Engineer: The target is a bacterial SnoaL-like domain-containing protein: MVDIVASVLDAINARDERAFVACFVSDGAIVDGDDRFAGARQLRLWFDTEVRRPNAVVSMLARSRSDDVDVLTWEWDCRSFHDERVQFCTLALVSTRRDLVASIEFRAARSWPSDPLRPRPLDGWLEDPL

The starting minibinder is: MDELRKIYEKIRRFKDKFESPEEILEFLQEMAEELKPVVPPKYADFLEAQAELIEEAKNNKSMLRALYDTLERLVAVILRREEEQ

Analyst: Every structure and outcome here is a computed prediction rather than a measurement.

Engineer: Tell me whether L53A/S62N/R73W leaves the binder binding better or worse.

Analyst: Far worse, in the prediction. The binder's Ala53 loses leucine's packing on target Leu93, Asn62 shifts its hydrogen bond from target Ser66 to Asp67, and Trp73 rests on target Ala62 as arginine did. No single mutation can be blamed. The starting design remains the template.

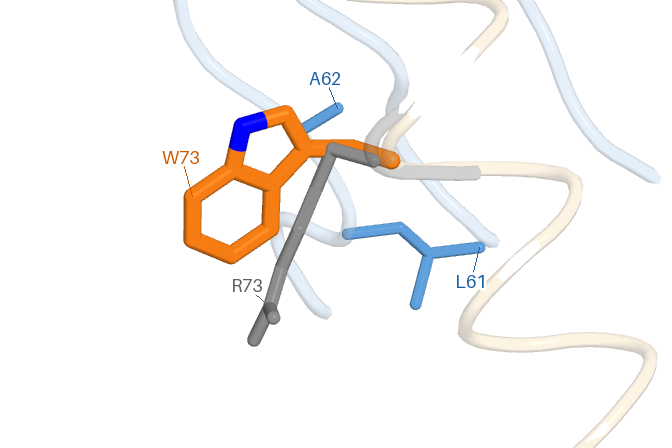
R73W beside target Leu61 and Ala62, with the old side chain gray, the new one orange and target residues blue. The close-ups each come from a single predicted structure, whose polar contacts are dashed; the text counts only contacts that most of the models share.

Engineer: Explain what F46I/E48L does to binding.

Analyst: It impairs predicted binding. The binder's Ile46 keeps phenylalanine's contacts with target Thr73, Cys89, Thr90 and Leu91, but Leu48 loses glutamate's contact with target Ala109. That loss may contribute, though neither mutation is isolated.

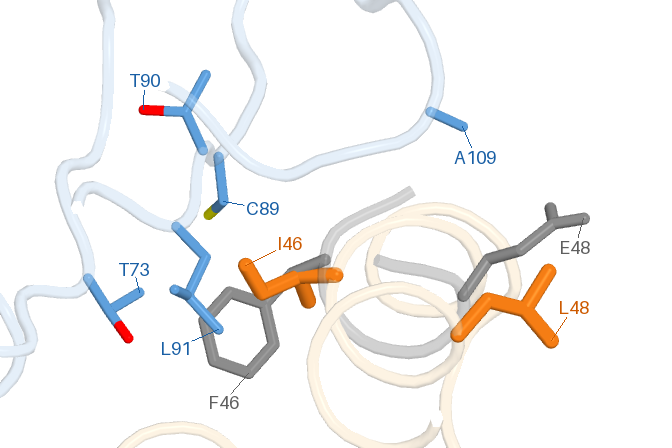
F46I/E48L with target Thr73, Cys89, Thr90, Leu91 and Ala109.

Engineer: How does Y43F look?

Analyst: Unremarkable, with predicted binding about unchanged. Without its hydroxyl, the binder's ring still lies against target Cys89 and also reaches Leu61, so the hydroxyl seems dispensable. The template keeps tyrosine.

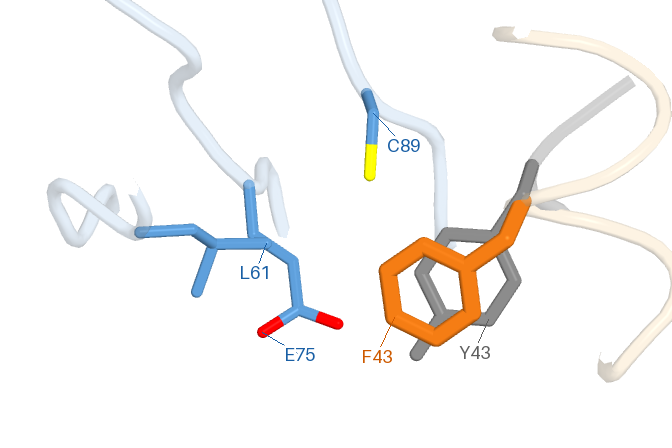
Y43F with target Leu61, Glu75 and Cys89.

Engineer: Does A66Y make a better binder?

Analyst: No, a far worse one, as modelled. The binder's Ala66, on helix 4, sits against target Val71. With tyrosine, no reliable bound arrangement emerges, perhaps because the ring cannot fit where a methyl did.

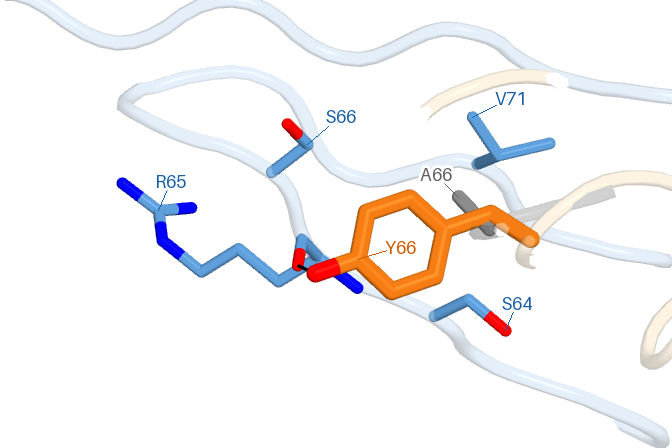
A66Y with target Ser64, Arg65, Ser66 and Val71.

Engineer: Is binding better or worse with F46V/A49E/T70N?

Analyst: Neither; predicted binding looks about equal. The binder's smaller Val46 loses target Thr73, while Glu49 adds target Ala109 to its contacts with Arg107 and Ala108. The binder's Asn70 gains hydrogen bonds to target Thr73 and the Val71 backbone. Gains and losses may cancel, and the template stays.

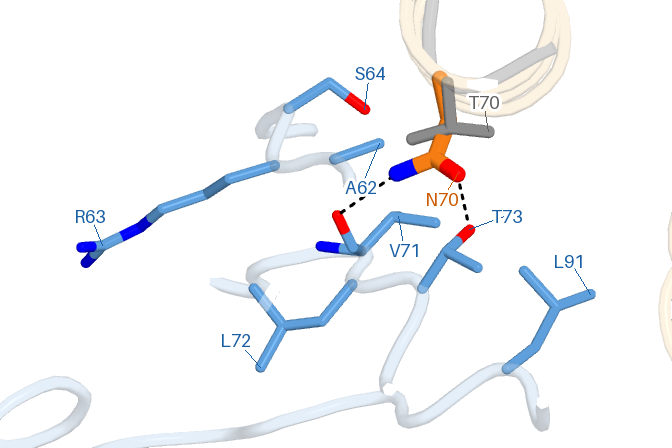
T70N with target Ala62 to Ser64, Val71 to Thr73, and Leu91.

Engineer: What does A66E/R81K do?

Analyst: It sharply impairs predicted binding, leaving the binder's placement uncertain. Glutamate brings bulk and charge where alanine met target Val71, and lysine shortens the side chain that formed a salt bridge with target Glu75. Either could be responsible.

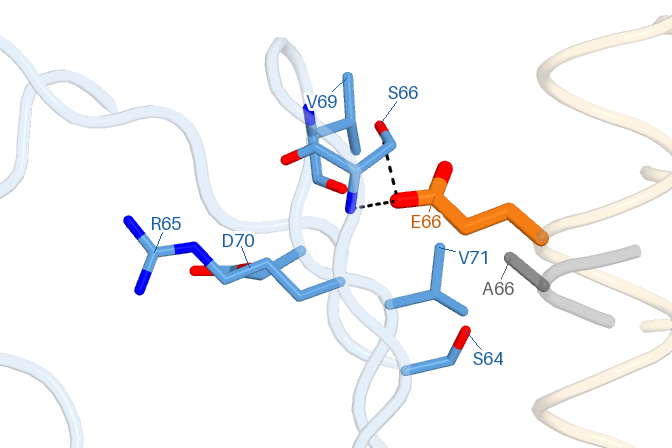
A66E with target Ser64 to Ser66 and Val69 to Val71.

Engineer: How does D69N/R73Y look?

Analyst: Poor; modelled binding deteriorates greatly. The binder's Asp69 donated no charge pairing but did hydrogen-bond to target Ser64, which Asn69 only grazes. Tyr73 keeps the contact with target Ala62. Both variants with an aromatic at binder position 73 fare badly, but each carries other mutations.

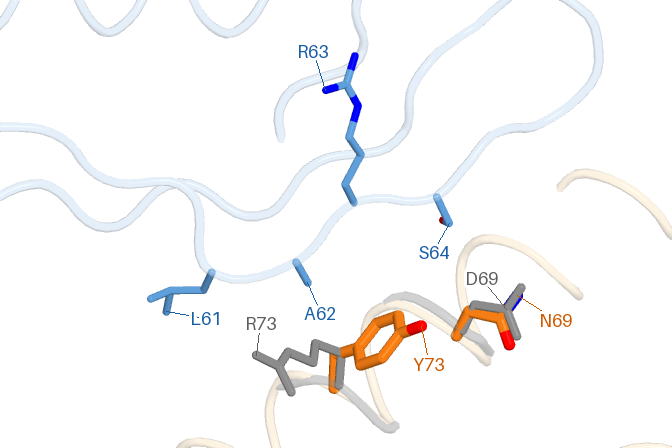
D69N/R73Y with target Leu61, Ala62, Arg63 and Ser64.

Engineer: Does R81E improve the binder?

Analyst: No, it is predicted to be far worse. The binder's salt bridge to target Glu75 gives way to neighbouring negative charges. Lost attraction and added repulsion probably explain the drop.

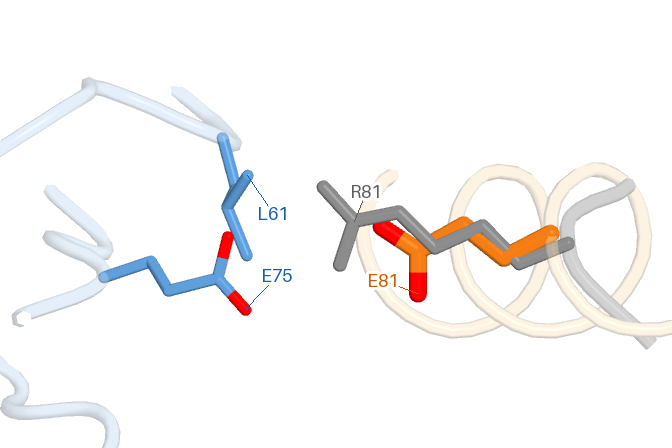
R81E with target Leu61 and Glu75.

Engineer: Tell me whether A66G binds better or worse.

Analyst: Far worse in the prediction, with no dependable placement. Glycine removes the methyl facing target Val71 and tends to loosen helices. Since larger residues also fare badly, alanine may offer both a compact fit and helical stability.

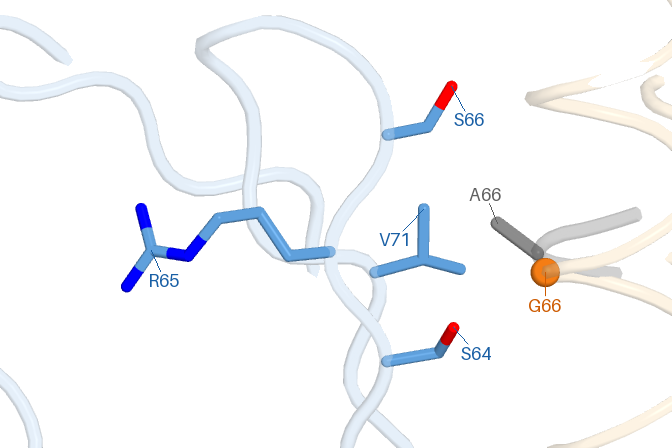
A66G with target Ser64, Arg65, Ser66 and Val71.

Engineer: Explain what F46V/Q50M does.

Analyst: It enhances predicted binding, and this variant becomes the template. On binder helix 3, Val46 keeps target Thr73, Cys89 and Thr90 but gives up Leu91. Met50 now covers that leucine, whereas glutamine had no lasting contact, and the binder's Ala49 reaches it too. A flexible, nonpolar methionine plausibly suits this hydrophobic strand surface, though the pair shares the credit.

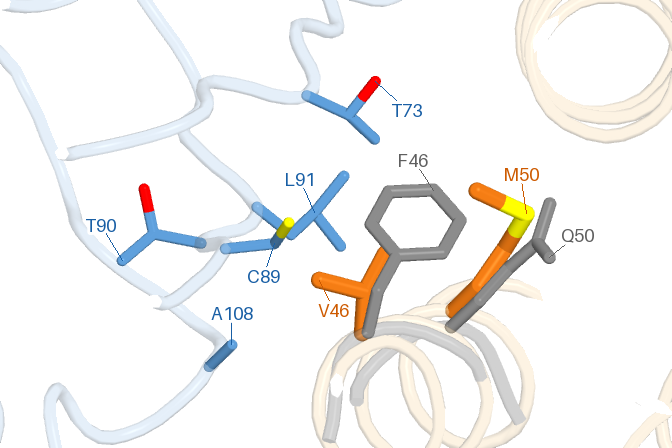
F46V/Q50M with target Thr73, Cys89, Thr90, Leu91 and Ala108.

Engineer: How does D45E/L53A/V77A look?

Analyst: Unremarkable; computed binding is about level, so the template stands. The binder's Glu45 loses aspartate's hydrogen bond to target Ser111, Ala53 leaves target Leu93, and Ala77 hardly reaches target Leu61. These contacts seem dispensable, or offset as binder Val46 gains target Leu91 and binder Leu67 gains target Val71.

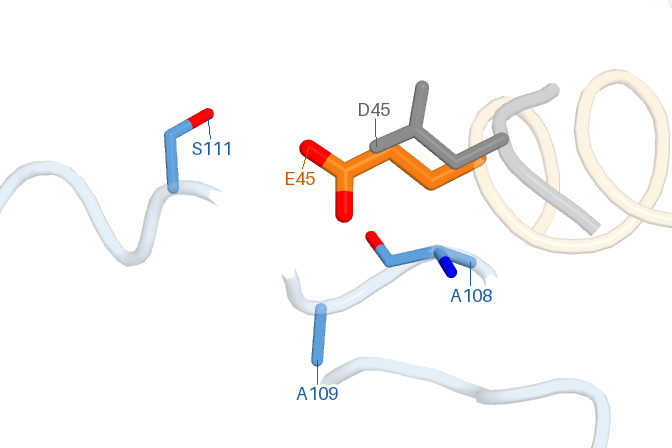
D45E with target Ala108, Ala109 and Ser111.

Engineer: Does V46L/A49V/M63N make a better binder?

Analyst: No, the prediction is far worse, with no trustworthy complex. Binder positions 46 and 49 grow beside target Cys89 and Leu91, while polar asparagine replaces the methionine lying on target Val69 and Val71. Altered fit or lost hydrophobic contact could each matter.

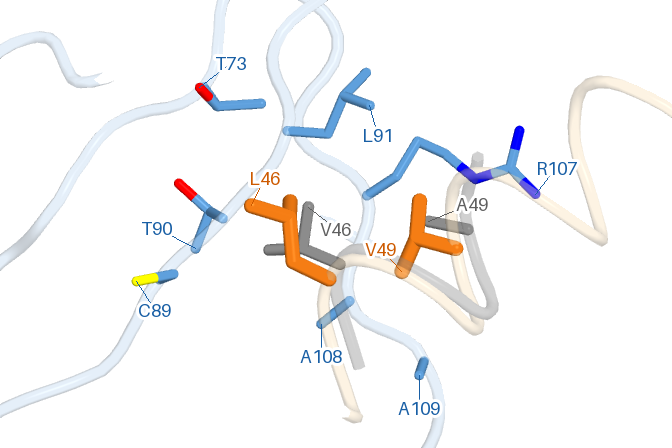
V46L/A49V with target Thr73, Cys89 to Leu91, and Arg107 to Ala109.

Engineer: Is E56L/S62N/R81H better or worse?

Analyst: Far worse, as computed, and the binding position is unresolved. Leucine cannot keep the binder's salt bridge to target Arg107, and mostly neutral histidine is a poor partner for target Glu75. The serine bonded to target Ser66 changes too, so the causes are entangled.

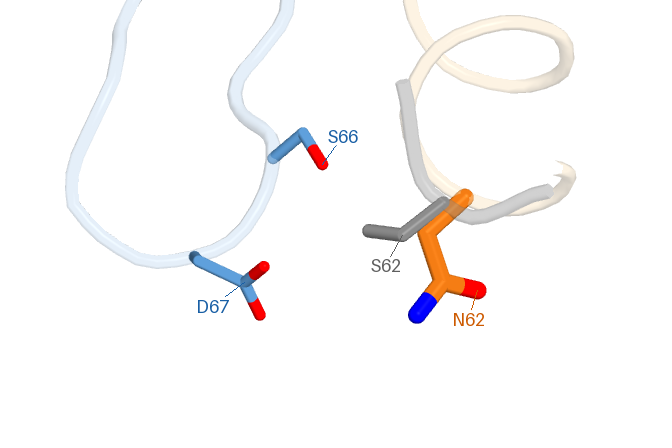
S62N with target Ser66 and Asp67.

Engineer: What does A49S do to binding?

Analyst: It leaves predicted binding about unchanged. Serine keeps alanine's contacts with target Leu91 and Arg107 and hydrogen-bonds to the Arg107 backbone. However, the binder's Asp45 and Met63 lose hydrogen bonds, possibly cancelling the gain. Alanine stays.

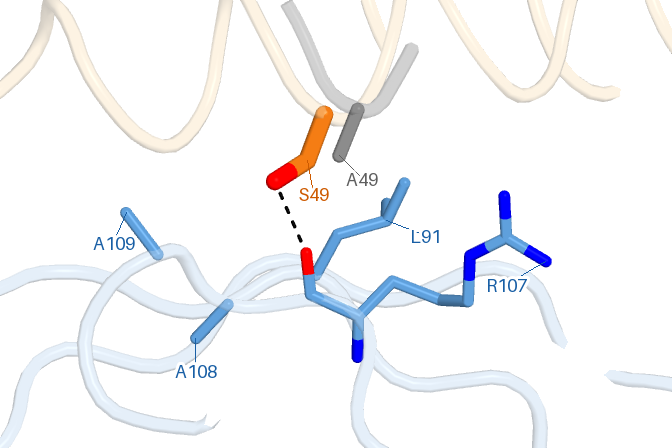
A49S with target Leu91, Arg107, Ala108 and Ala109.

Engineer: How does S62D look?

Analyst: Poor; predicted binding deteriorates. The binder trades its hydrogen bond with target Ser66 for a negative charge near target Asp67, and its Met63 slips off target Val71. With asparagine also appearing only in weaker variants, this loop seems to prefer a small, neutral partner.

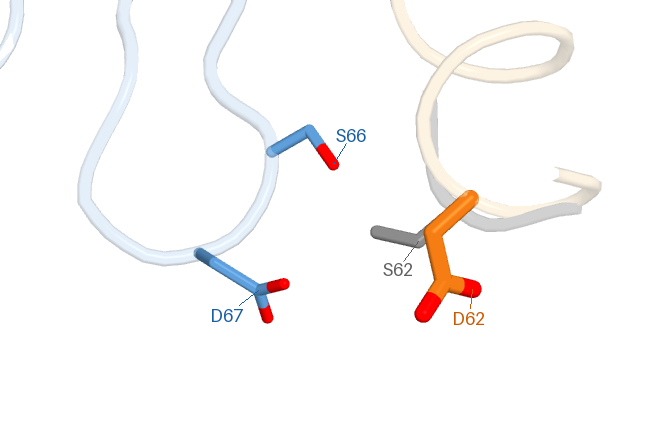
S62D with target Ser66 and Asp67.

Engineer: Does T70N make a better binder?

Analyst: Yes, it does in the prediction, and it becomes the template. Like threonine, the binder's Asn70 touches target Ala62 and Val71 and hydrogen-bonds to the Val71 backbone, but its other bond moves from target Ser64 to Thr73. The longer amide probably fits this strand better. The earlier variant containing it had different companion mutations, which may have masked the benefit.

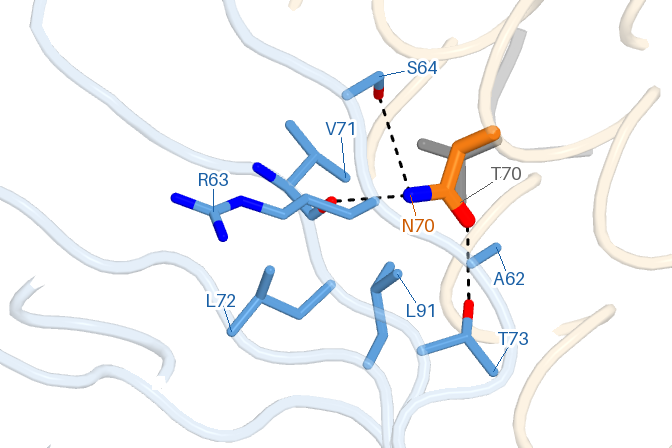
T70N with target Ala62 to Ser64, Val71 to Thr73, and Leu91.

Engineer: Tell me whether P21A/E34Q/A49S binds better or worse.

Analyst: Neither; modelled binding looks about equal, and the template stays. Binder positions 21 and 34, on helix 2, make no lasting target contact before or after. Ser49 hydrogen-bonds to the backbones of target Arg107 and Ala109, without evident benefit.

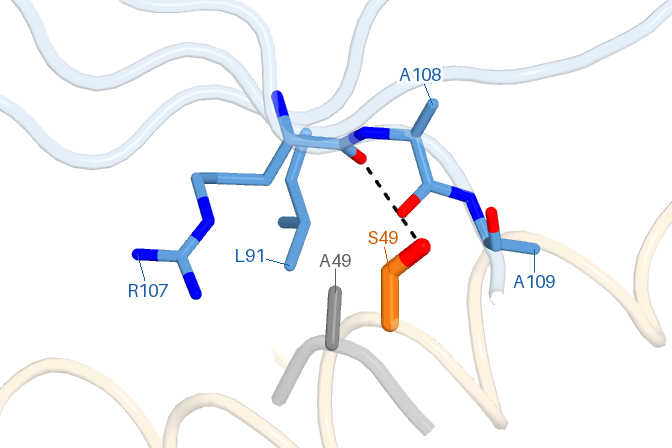
A49S beside target Leu91 and Arg107 to Ala109.

Engineer: Explain what A49S alone does on this template.

Analyst: It leaves predicted binding essentially unchanged, so alanine remains. Serine forms those same backbone bonds but no longer packs against target Arg107 and Ala108. The new bonds may merely repay the cost of stripping water from a hydroxyl.

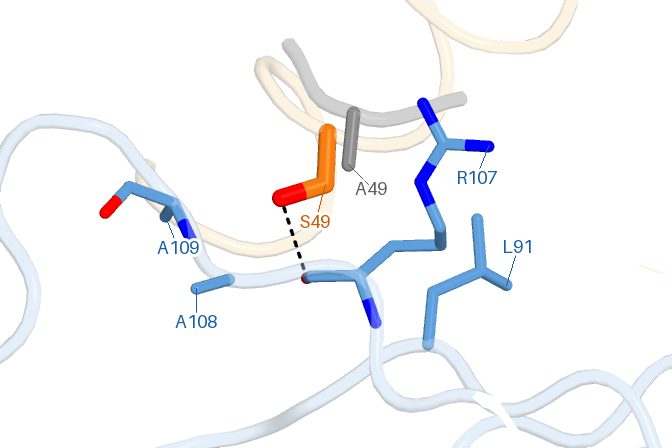
A49S among target Leu91, Arg107, Ala108 and Ala109.

Engineer: How does D45E/R73Q/L79V look?

Analyst: Promising: predicted binding improves, making this the template. The binder's Gln73 keeps arginine's contact with target Ala62 and adds a hydrogen bond to the target's Arg63 backbone. Glu45 only brushes target Ala108 and Ala109, much as aspartate brushed Ala108, and binder position 79 still has no lasting contact. Glutamine's amide is a plausible contributor, but no variant isolates it.

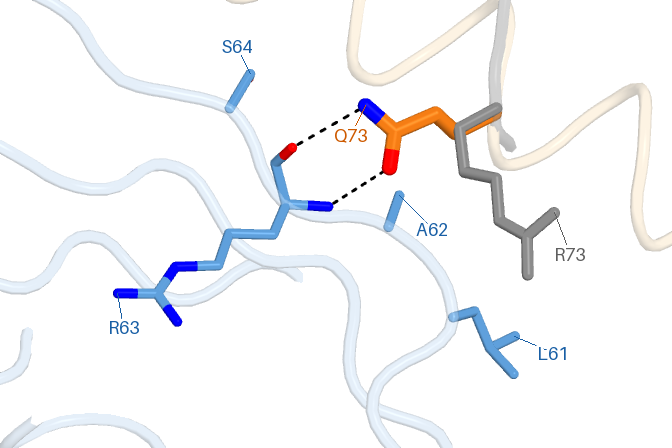
R73Q with target Leu61, Ala62, Arg63 and Ser64.

Engineer: Which design is best overall?

Analyst: This last template, carrying D45E/F46V/Q50M/T70N/R73Q/L79V. It is predicted to bind far better than the start, with a confidently modelled interface. Its sequence is: MDELRKIYEKIRRFKDKFESPEEILEFLQEMAEELKPVVPPKYAEVLEAMAELIEEAKNNKSMLRALYDNLEQLVAVIVRREEEQ

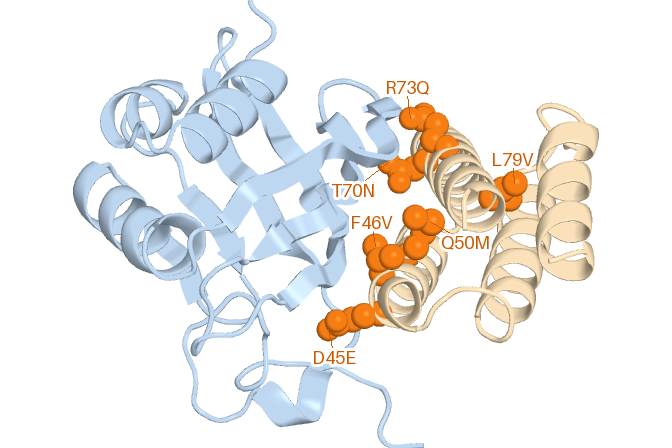
The final complex, with the target pale blue, the binder pale orange and side chains that differ from the start as orange spheres.

Engineer: What does this target want from a binder?

Analyst: The predictions favor nonpolar cover for target Cys89, Thr90 and Leu91 from binder helix 3: Val46 paired with Met50, an aromatic at 43, and alanine or serine at 49. On helix 4, they favor keeping Met63 against target Val71, compact Ala66, and neutral Ser62 bonded to target Ser66. The binder's amides Asn70 and Gln73 suit the target's exposed strand backbone. Its Lys42 and Arg81 complement target Glu75, and its Glu56 complements target Arg107, though only Arg81 is changed alone.

They disfavor negative charge at binder positions 62 and 81, and bulk or glycine at 66. Aromatics at 73 are suspect, on less direct evidence. Extra hydrogen bonds alone do not guarantee better predicted binding.